# Substitutions in a minibinder against a Metschnikowiaceae ferroxidase

The target was a ferroxidase from Metschnikowiaceae, possibly a single domain of it.

Target sequence: MSSLFRLVPRRLISGRTLVLSRRSLLLPLNSGRRLPRPTAIFVRSAVSTSGEHVEQLIDPLSDNEYSRAANTYLESLSDELEELAETFPQLDVELSSGVMTLSVGDLTYVINKQPPNKQIWLSSPISGPKRFDMIGGRWVTLRDGSALTDLLREELSAQLGDDVELPLEA

Starting minibinder: DLKKEIKKLIKEVEELEKEVGDDPESEELRDKLETMKWILYWLKNNDKLSEEIIRKLLKHIKSWIKKVKKAIKKIKEEENNQ

Predicted structure:
Amino acid sequence: MSSLFRLVPRRLISGRTLVLSRRSLLLPLNSGRRLPRPTAIFVRSAVSTSGEHVEQLIDPLSDNEYSRAANTYLESLSDELEELAETFPQLDVELSSGVMTLSVGDLTYVINKQPPNKQIWLSSPISGPKRFDMIGGRWVTLRDGSALTDLLREELSAQLGDDVELPLEA
Amino acid sequence: DLKKEIKKLIKEVEELEKEVGDDPESEELRDKLETMKWILYWLKNNDKLSEEIIRKLLKHIKSWIKKVKKAIKKIKEEENNQ
């Protein structure tokens, strides 16, 4: 799990995070594009307890604001990873059409935009699948509080055997 | 073909979602399964992805499914121990 998640003394991250009550709403993906459209009544109930606090943290972005933020993030990440690859030849990064592939030796990450959800998704061969929302100017997963950049920095540092910085603004 | 494999994996994830159930202690497993299902729908509906990217993601999902099955088995064993 991410170090950020460990630094927050949150027992709330064990299954008592509770379900956010939203999980049951997301499973029947009718189109998958827009999602999380949980049943309004159920969401309102969860929102007044834990779910509202979590989802209210998400920055409200227009489609254009999301697109600019997500593109800027992926382009900046690509630039930093390309610079890192000058030092670590096992790294190879490619960004095309909002989909990034990052190879670390035999391992491959996929990091991509998801405009219908205004998210960035990560498929990590180490920590598994994660979805990130824009929260306080950063891409953060609501499930364990990790920022995408911090998770990547931690996993890459472990795999490369050296501390990497990934100095990204968002 | 790839679309048939994607549909088969969606059904497998849906069956695992039922097996995990709604217990609060399993929220991380449910979230991983939900994310896998969203990735699979994205793969099924997206005509712009290369077959290489699709195959990489399907390989990840198959690996994650194995890990989820092991986690479920461990949870059931812990319930038997207390």

All structures and binding outcomes here were computed, not measured.

1. The binder carrying T35D was predicted to outperform the starting design. In binder helix 2, Thr35 had rested against the target's Pro129, Lys130 and Arg131, hydrogen bonding to the last. Asp35 kept the Pro129 contact and formed salt bridges with target Arg131 and Arg143. As the pose shifted, binder Glu34 gained a bridge to Arg143, while Glu27 lost its bridge to Arg143 and Asp31 its bridge to Arg131. A carboxylate reaching both arginines probably suited this positive patch. This variant became the working design.

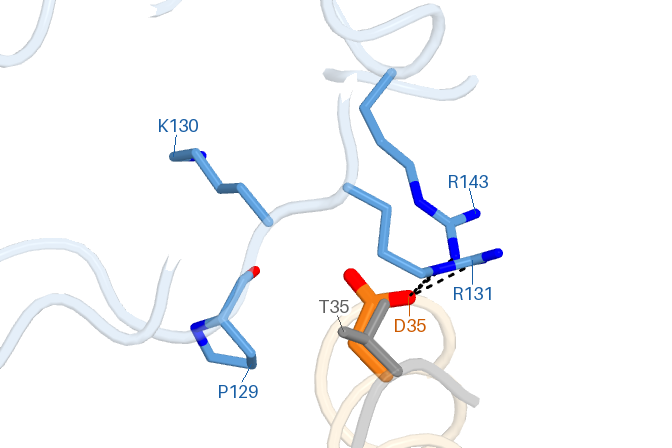
T35D, with the old side chain in gray, the new one in orange, and target Pro129, Lys130, Arg131 and Arg143 in blue. Each close-up shows one of several predicted models, with close polar atoms joined by dashes; the discussion ignores those that don't recur across predictions.

2. The predicted interaction between the target and the E28Y variant suffered badly. Neither glutamate nor tyrosine at this helix 2 position touched the target consistently, though the binder moved and its Trp64 lost contact with target Ser123. The contacts did not explain so large a drop, and Glu28 stayed.

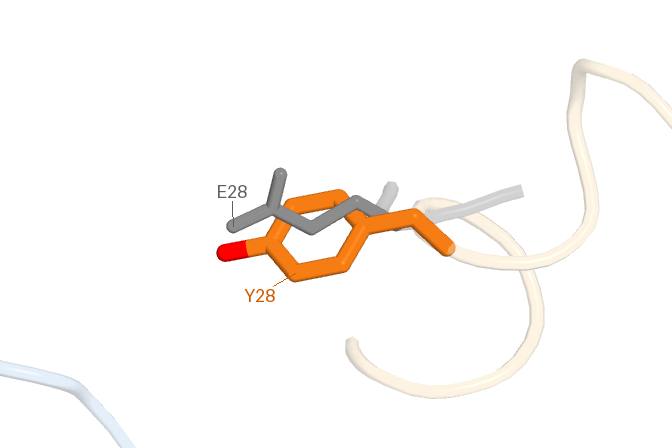
E28Y, with no target residue near enough to draw.

3. With L57F, predicted binding deteriorated sharply from the working design. Leu57, in binder helix 3, had sat against target Val110, and phenylalanine reached both Val110 and Ser123. Binder Asp35 also gained contact with target Arg131, and Trp64 a hydrogen bond to the target's Ser124 backbone. The added contacts left the decline unexplained, although the bigger ring may have seated the helix less well. Leu57 was retained.

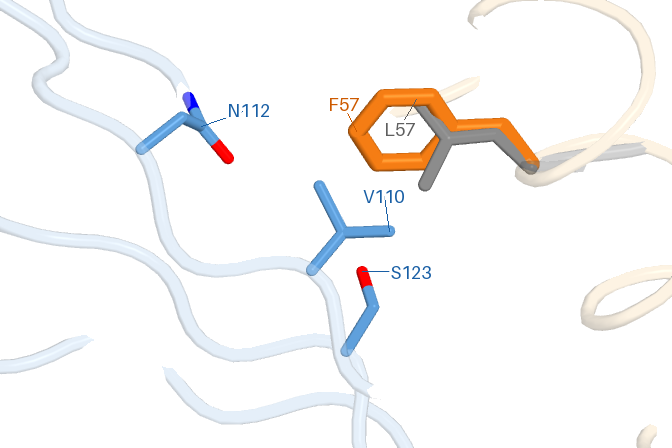
L57F beside target Val110, Asn112 and Ser123, with the old binder overlaid on the new pose.

4. The binder carrying D31S was predicted to fall far short of the working design. Serine at this helix 2 position still touched target Arg143 but lost the aspartate's salt bridge to it, while binder His60 moved against target Pro125. The missing charge pair may have mattered in this particular design, though the pose changed too. The substitution was dropped.

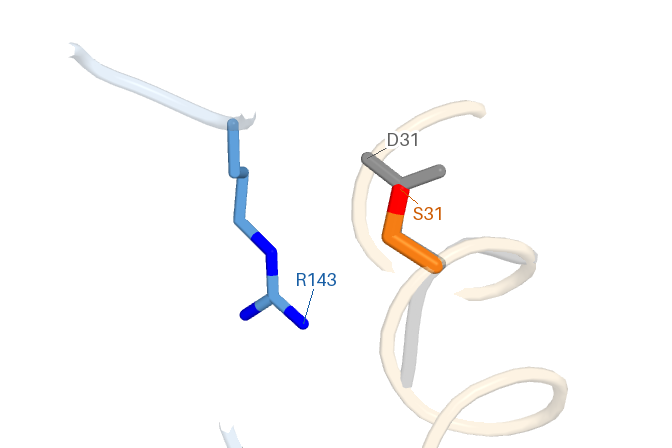
D31S beside target Arg143, with the old binder overlaid on the new pose.

5. The modelled interaction suffered in the E34N variant. Glu34, in binder helix 2, had formed salt bridges with target Arg131 and Arg143, whereas the shorter, neutral asparagine only grazed them. A new contact between binder Trp42 and target Val99 apparently could not make up for the lost charge and reach. Glu34 remained.

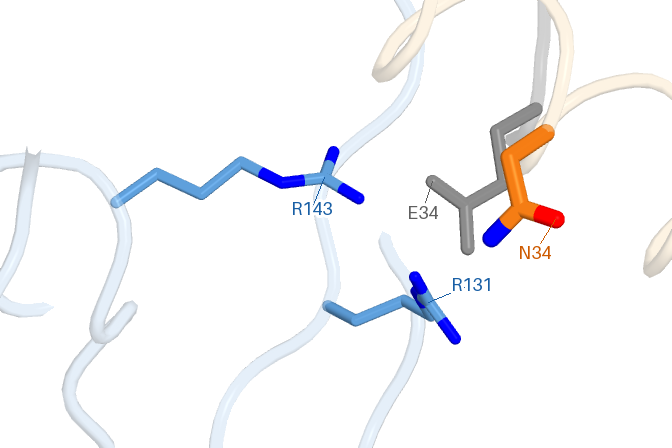
E34N with target Arg131 and Arg143.

6. For H60L, predicted binding improved over the working design. His60, in binder helix 3, had touched target Ser123 and hydrogen bonded to the backbone of target Thr108. Leucine gave up that bond and nestled against Ser123 and Pro125. In the new pose, binder Trp64 and Lys67 hydrogen bonded to the backbones of target Ser124 and Pro125, respectively, and binder Asp35 pressed against target Arg131. A nonpolar side chain next to the proline plausibly helped the helix settle along this loop. The working design now carried T35D and H60L.

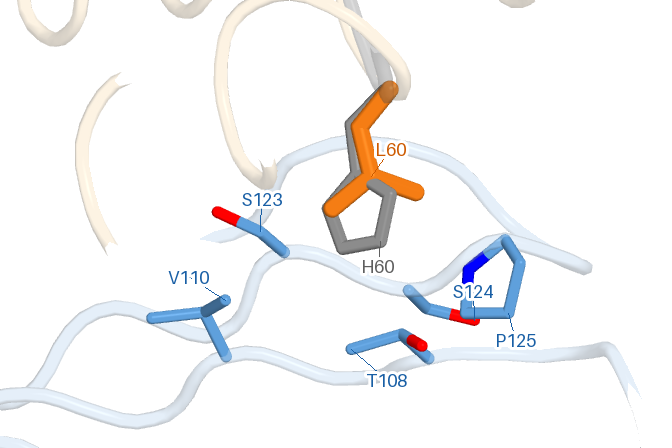
H60L among target Thr108, Val110, Ser123, Ser124 and Pro125, with the old binder overlaid on the new pose.

7. The binder carrying W38N was predicted to roughly match the working design. Trp38, in helix 2, had lain against target Trp121 and Arg131, and asparagine kept only Trp121. Binder Asp31 lost a backbone hydrogen bond to target Arg143, Glu34 lost its salt bridge to that arginine, and Trp42 came away from target Trp121. Why these losses cost so little was unclear. The substitution was not adopted.

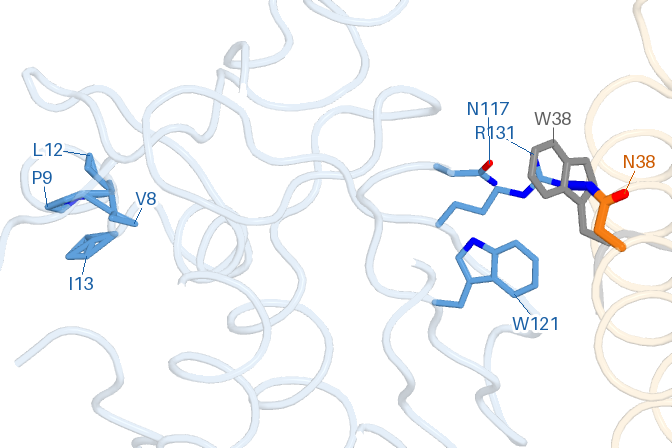
W38N with nearby target residues including Asn117, Trp121 and Arg131.

8. The predicted interaction was essentially unaffected in the K67R variant. Lys67, in binder helix 3, had hydrogen bonded to the backbone of target Pro125, and arginine bonded to the backbones of both Pro125 and Ile126. Either long, basic side chain seemed able to serve this loop, so the working design kept lysine.

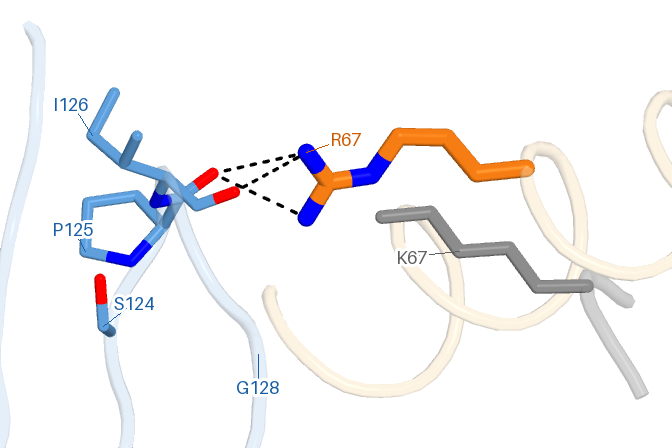
K67R beside target Ser124, Pro125, Ile126 and Gly128.

9. With E25D, predicted binding stayed about level with the working design. This binder loop position made no lasting target contact as either residue. Shortening the side chain while keeping its charge presumably changed little that the target could sense, and Glu25 stayed.

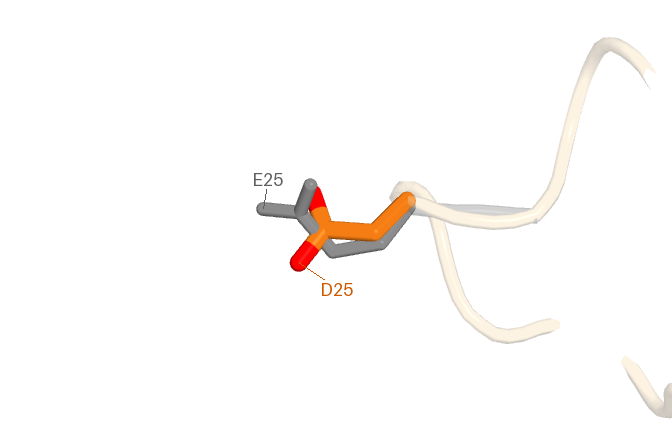
E25D, with the old binder overlaid on the new pose and no target residue in drawing range.

10. The binder carrying E28Y, this time alongside Leu60, was predicted to perform about as well as the working design. Glu28 had just brushed target Val19, and tyrosine found no stable partner. The contrast with variant 2 suggested that the earlier penalty depended on the surrounding design and its pose. Tyrosine was again left out.

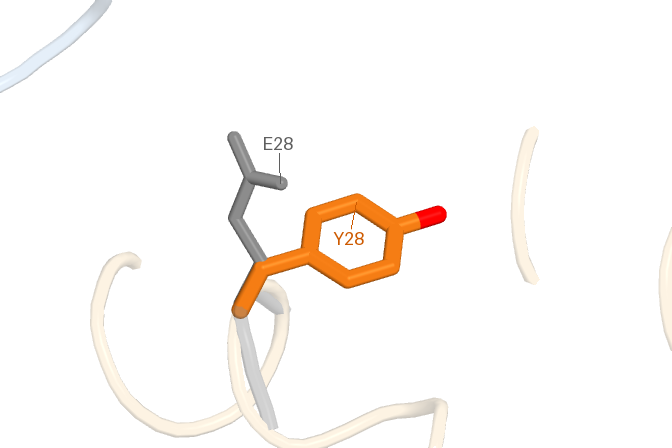
E28Y, with the old binder overlaid on the new pose and no target residue close enough to appear.

11. The computed interaction was largely unaffected in the D31A variant. Alanine lost the salt bridge to target Arg143 but still touched that residue and hydrogen bonded to it through the binder's backbone. The bridge was therefore apparently dispensable here, so charge loss was at best a partial explanation for variant 4. Both the replacement residue and the surrounding design differed between the two, leaving the cause open. Asp31 was kept.

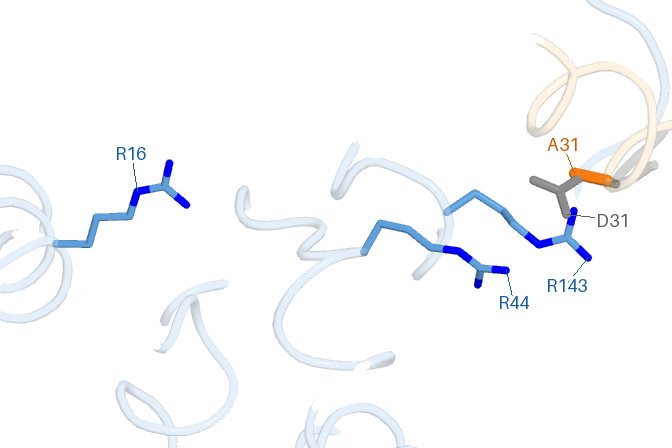
D31A with target Arg16, Arg44 and Arg143.

12. For K56W, predicted binding deteriorated greatly relative to the working design. Lys56, in binder helix 3, had only skimmed target Thr101, Thr108 and Val110. Tryptophan leaned on Thr108 and hydrogen bonded to its backbone, but binder Ile53 lost contact with target Val99, and binder Trp64 and Lys67 lost their hydrogen bonds to the target loop. The bulky ring probably gained its local grip by displacing the rest of the helix. Lys56 remained.

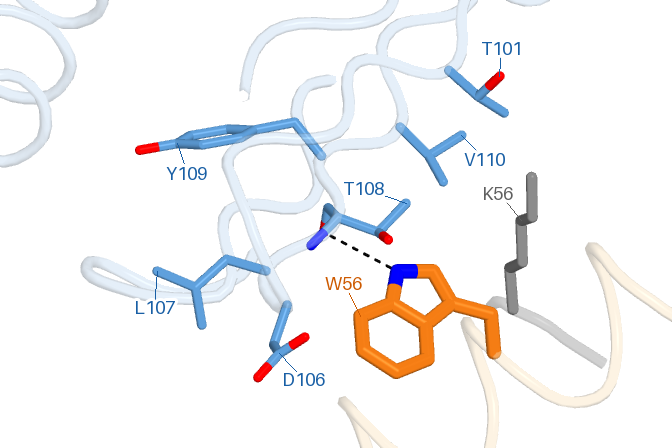
K56W beside target Thr101, Thr108, Val110 and their neighbors.

13. The binder carrying E27Q was predicted to be on a par with the working design. Glu27, in helix 2, had lost its salt bridge in variant 1 and now made only glancing contact with target Val19. Glutamine made no persistent contact. The charge seemed to contribute little by this stage, and the substitution was not carried forward.

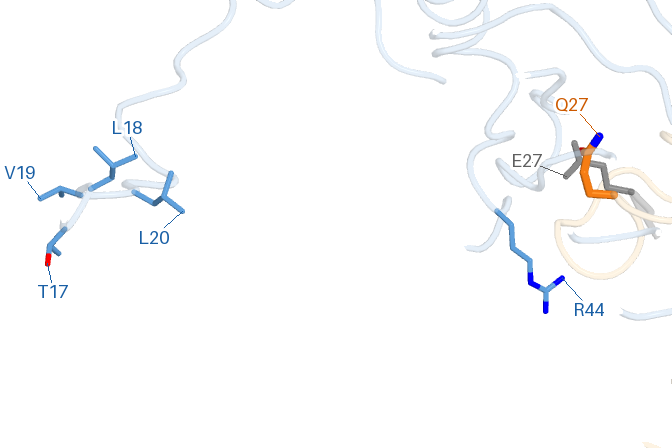
E27Q near target Thr17, Leu18, Val19, Leu20 and Arg44.

14. The predicted interaction was little affected in the W38T variant. Threonine exchanged the tryptophan's packing against target Trp121 and Arg131 for a hydrogen bond to Arg131. Binder Asp31, Glu34 and Trp42 lost the same contacts as in variant 7. Two small polar replacements had now been tolerated, suggesting that the large ring was not essential. Neither offered a gain, so Trp38 stayed.

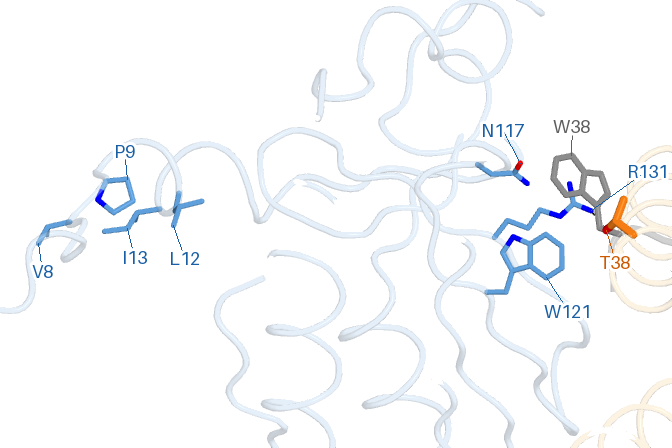
W38T with surrounding target residues including Asn117, Trp121 and Arg131.

15. With L60Q, predicted binding fell far below that of the working design. Glutamine abandoned leucine's contacts with target Ser123 and Pro125 and hydrogen bonded to the target's Thr108 backbone, as histidine once had. Binder Trp64 and Lys67 lost their hydrogen bonds to the loop. Both polar residues at position 60 thus fared worse than leucine, which suggested that packing toward Pro125 was worth more than bonding to Thr108. Leu60 was retained.

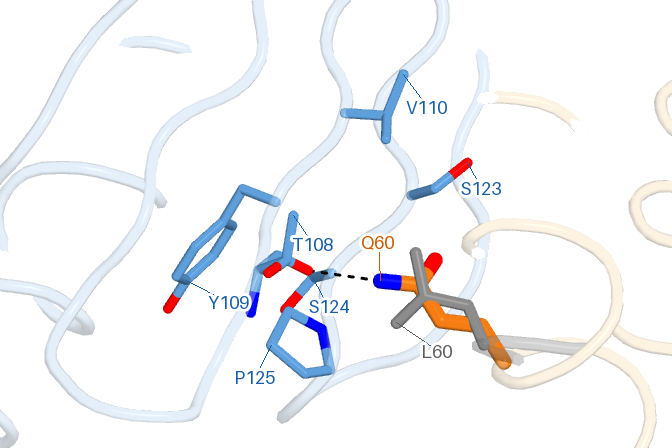
L60Q among target Thr108, Tyr109, Val110, Ser123, Ser124 and Pro125.

The best design overall was variant 6, carrying T35D and H60L. It was predicted to bind far better than the starting design, and its interface was modelled with confidence.

Final minibinder: DLKKEIKKLIKEVEELEKEVGDDPESEELRDKLEDMKWILYWLKNNDKLSEEIIRKLLKLIKSWIKKVKKAIKKIKEEENNQ

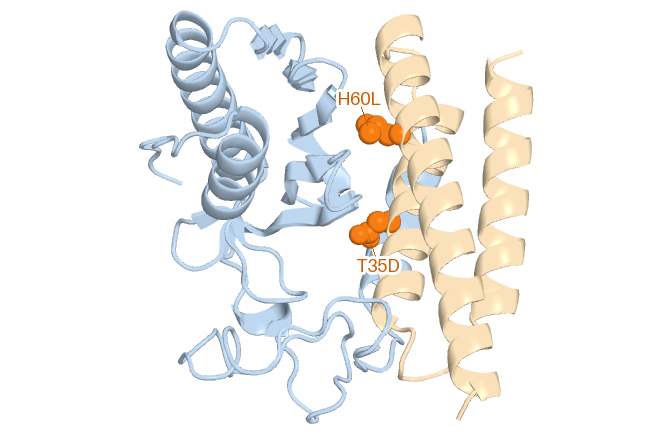
The final complex, with the target in pale blue, the binder in pale orange and the side chains that differ from the start as orange spheres.

On binder helix 2, the predictions favored acidic side chains at positions 34 and 35, where glutamate and aspartate each paired with target Arg131 and Arg143. Asp31 added a further salt bridge, although alanine could replace it in the final design. Binder Ile39 and Trp42 covered target Trp121, and Lys32 hydrogen bonded to the target's Ser127 backbone, but these positions were never varied. Position 38 tolerated smaller polar residues, and the peripheral positions 25, 27 and 28 offered no gains.

On helix 3, the predictions favored leucine at 57 against target Val110 and leucine at 60 against target Ser123 and Pro125. That arrangement came with binder Ile53 on target Val99, and with Trp64 and either lysine or arginine at 67 hydrogen bonding to the backbone of the target loop. The changes to avoid were bulky aromatics at 56 or 57, polar residues at 60 and a short neutral residue at 34, with caution over serine at 31 and tyrosine at 28, both costly before Leu60 was present. Extra local contacts did not ensure better predicted binding, especially when the helix lost its hold elsewhere.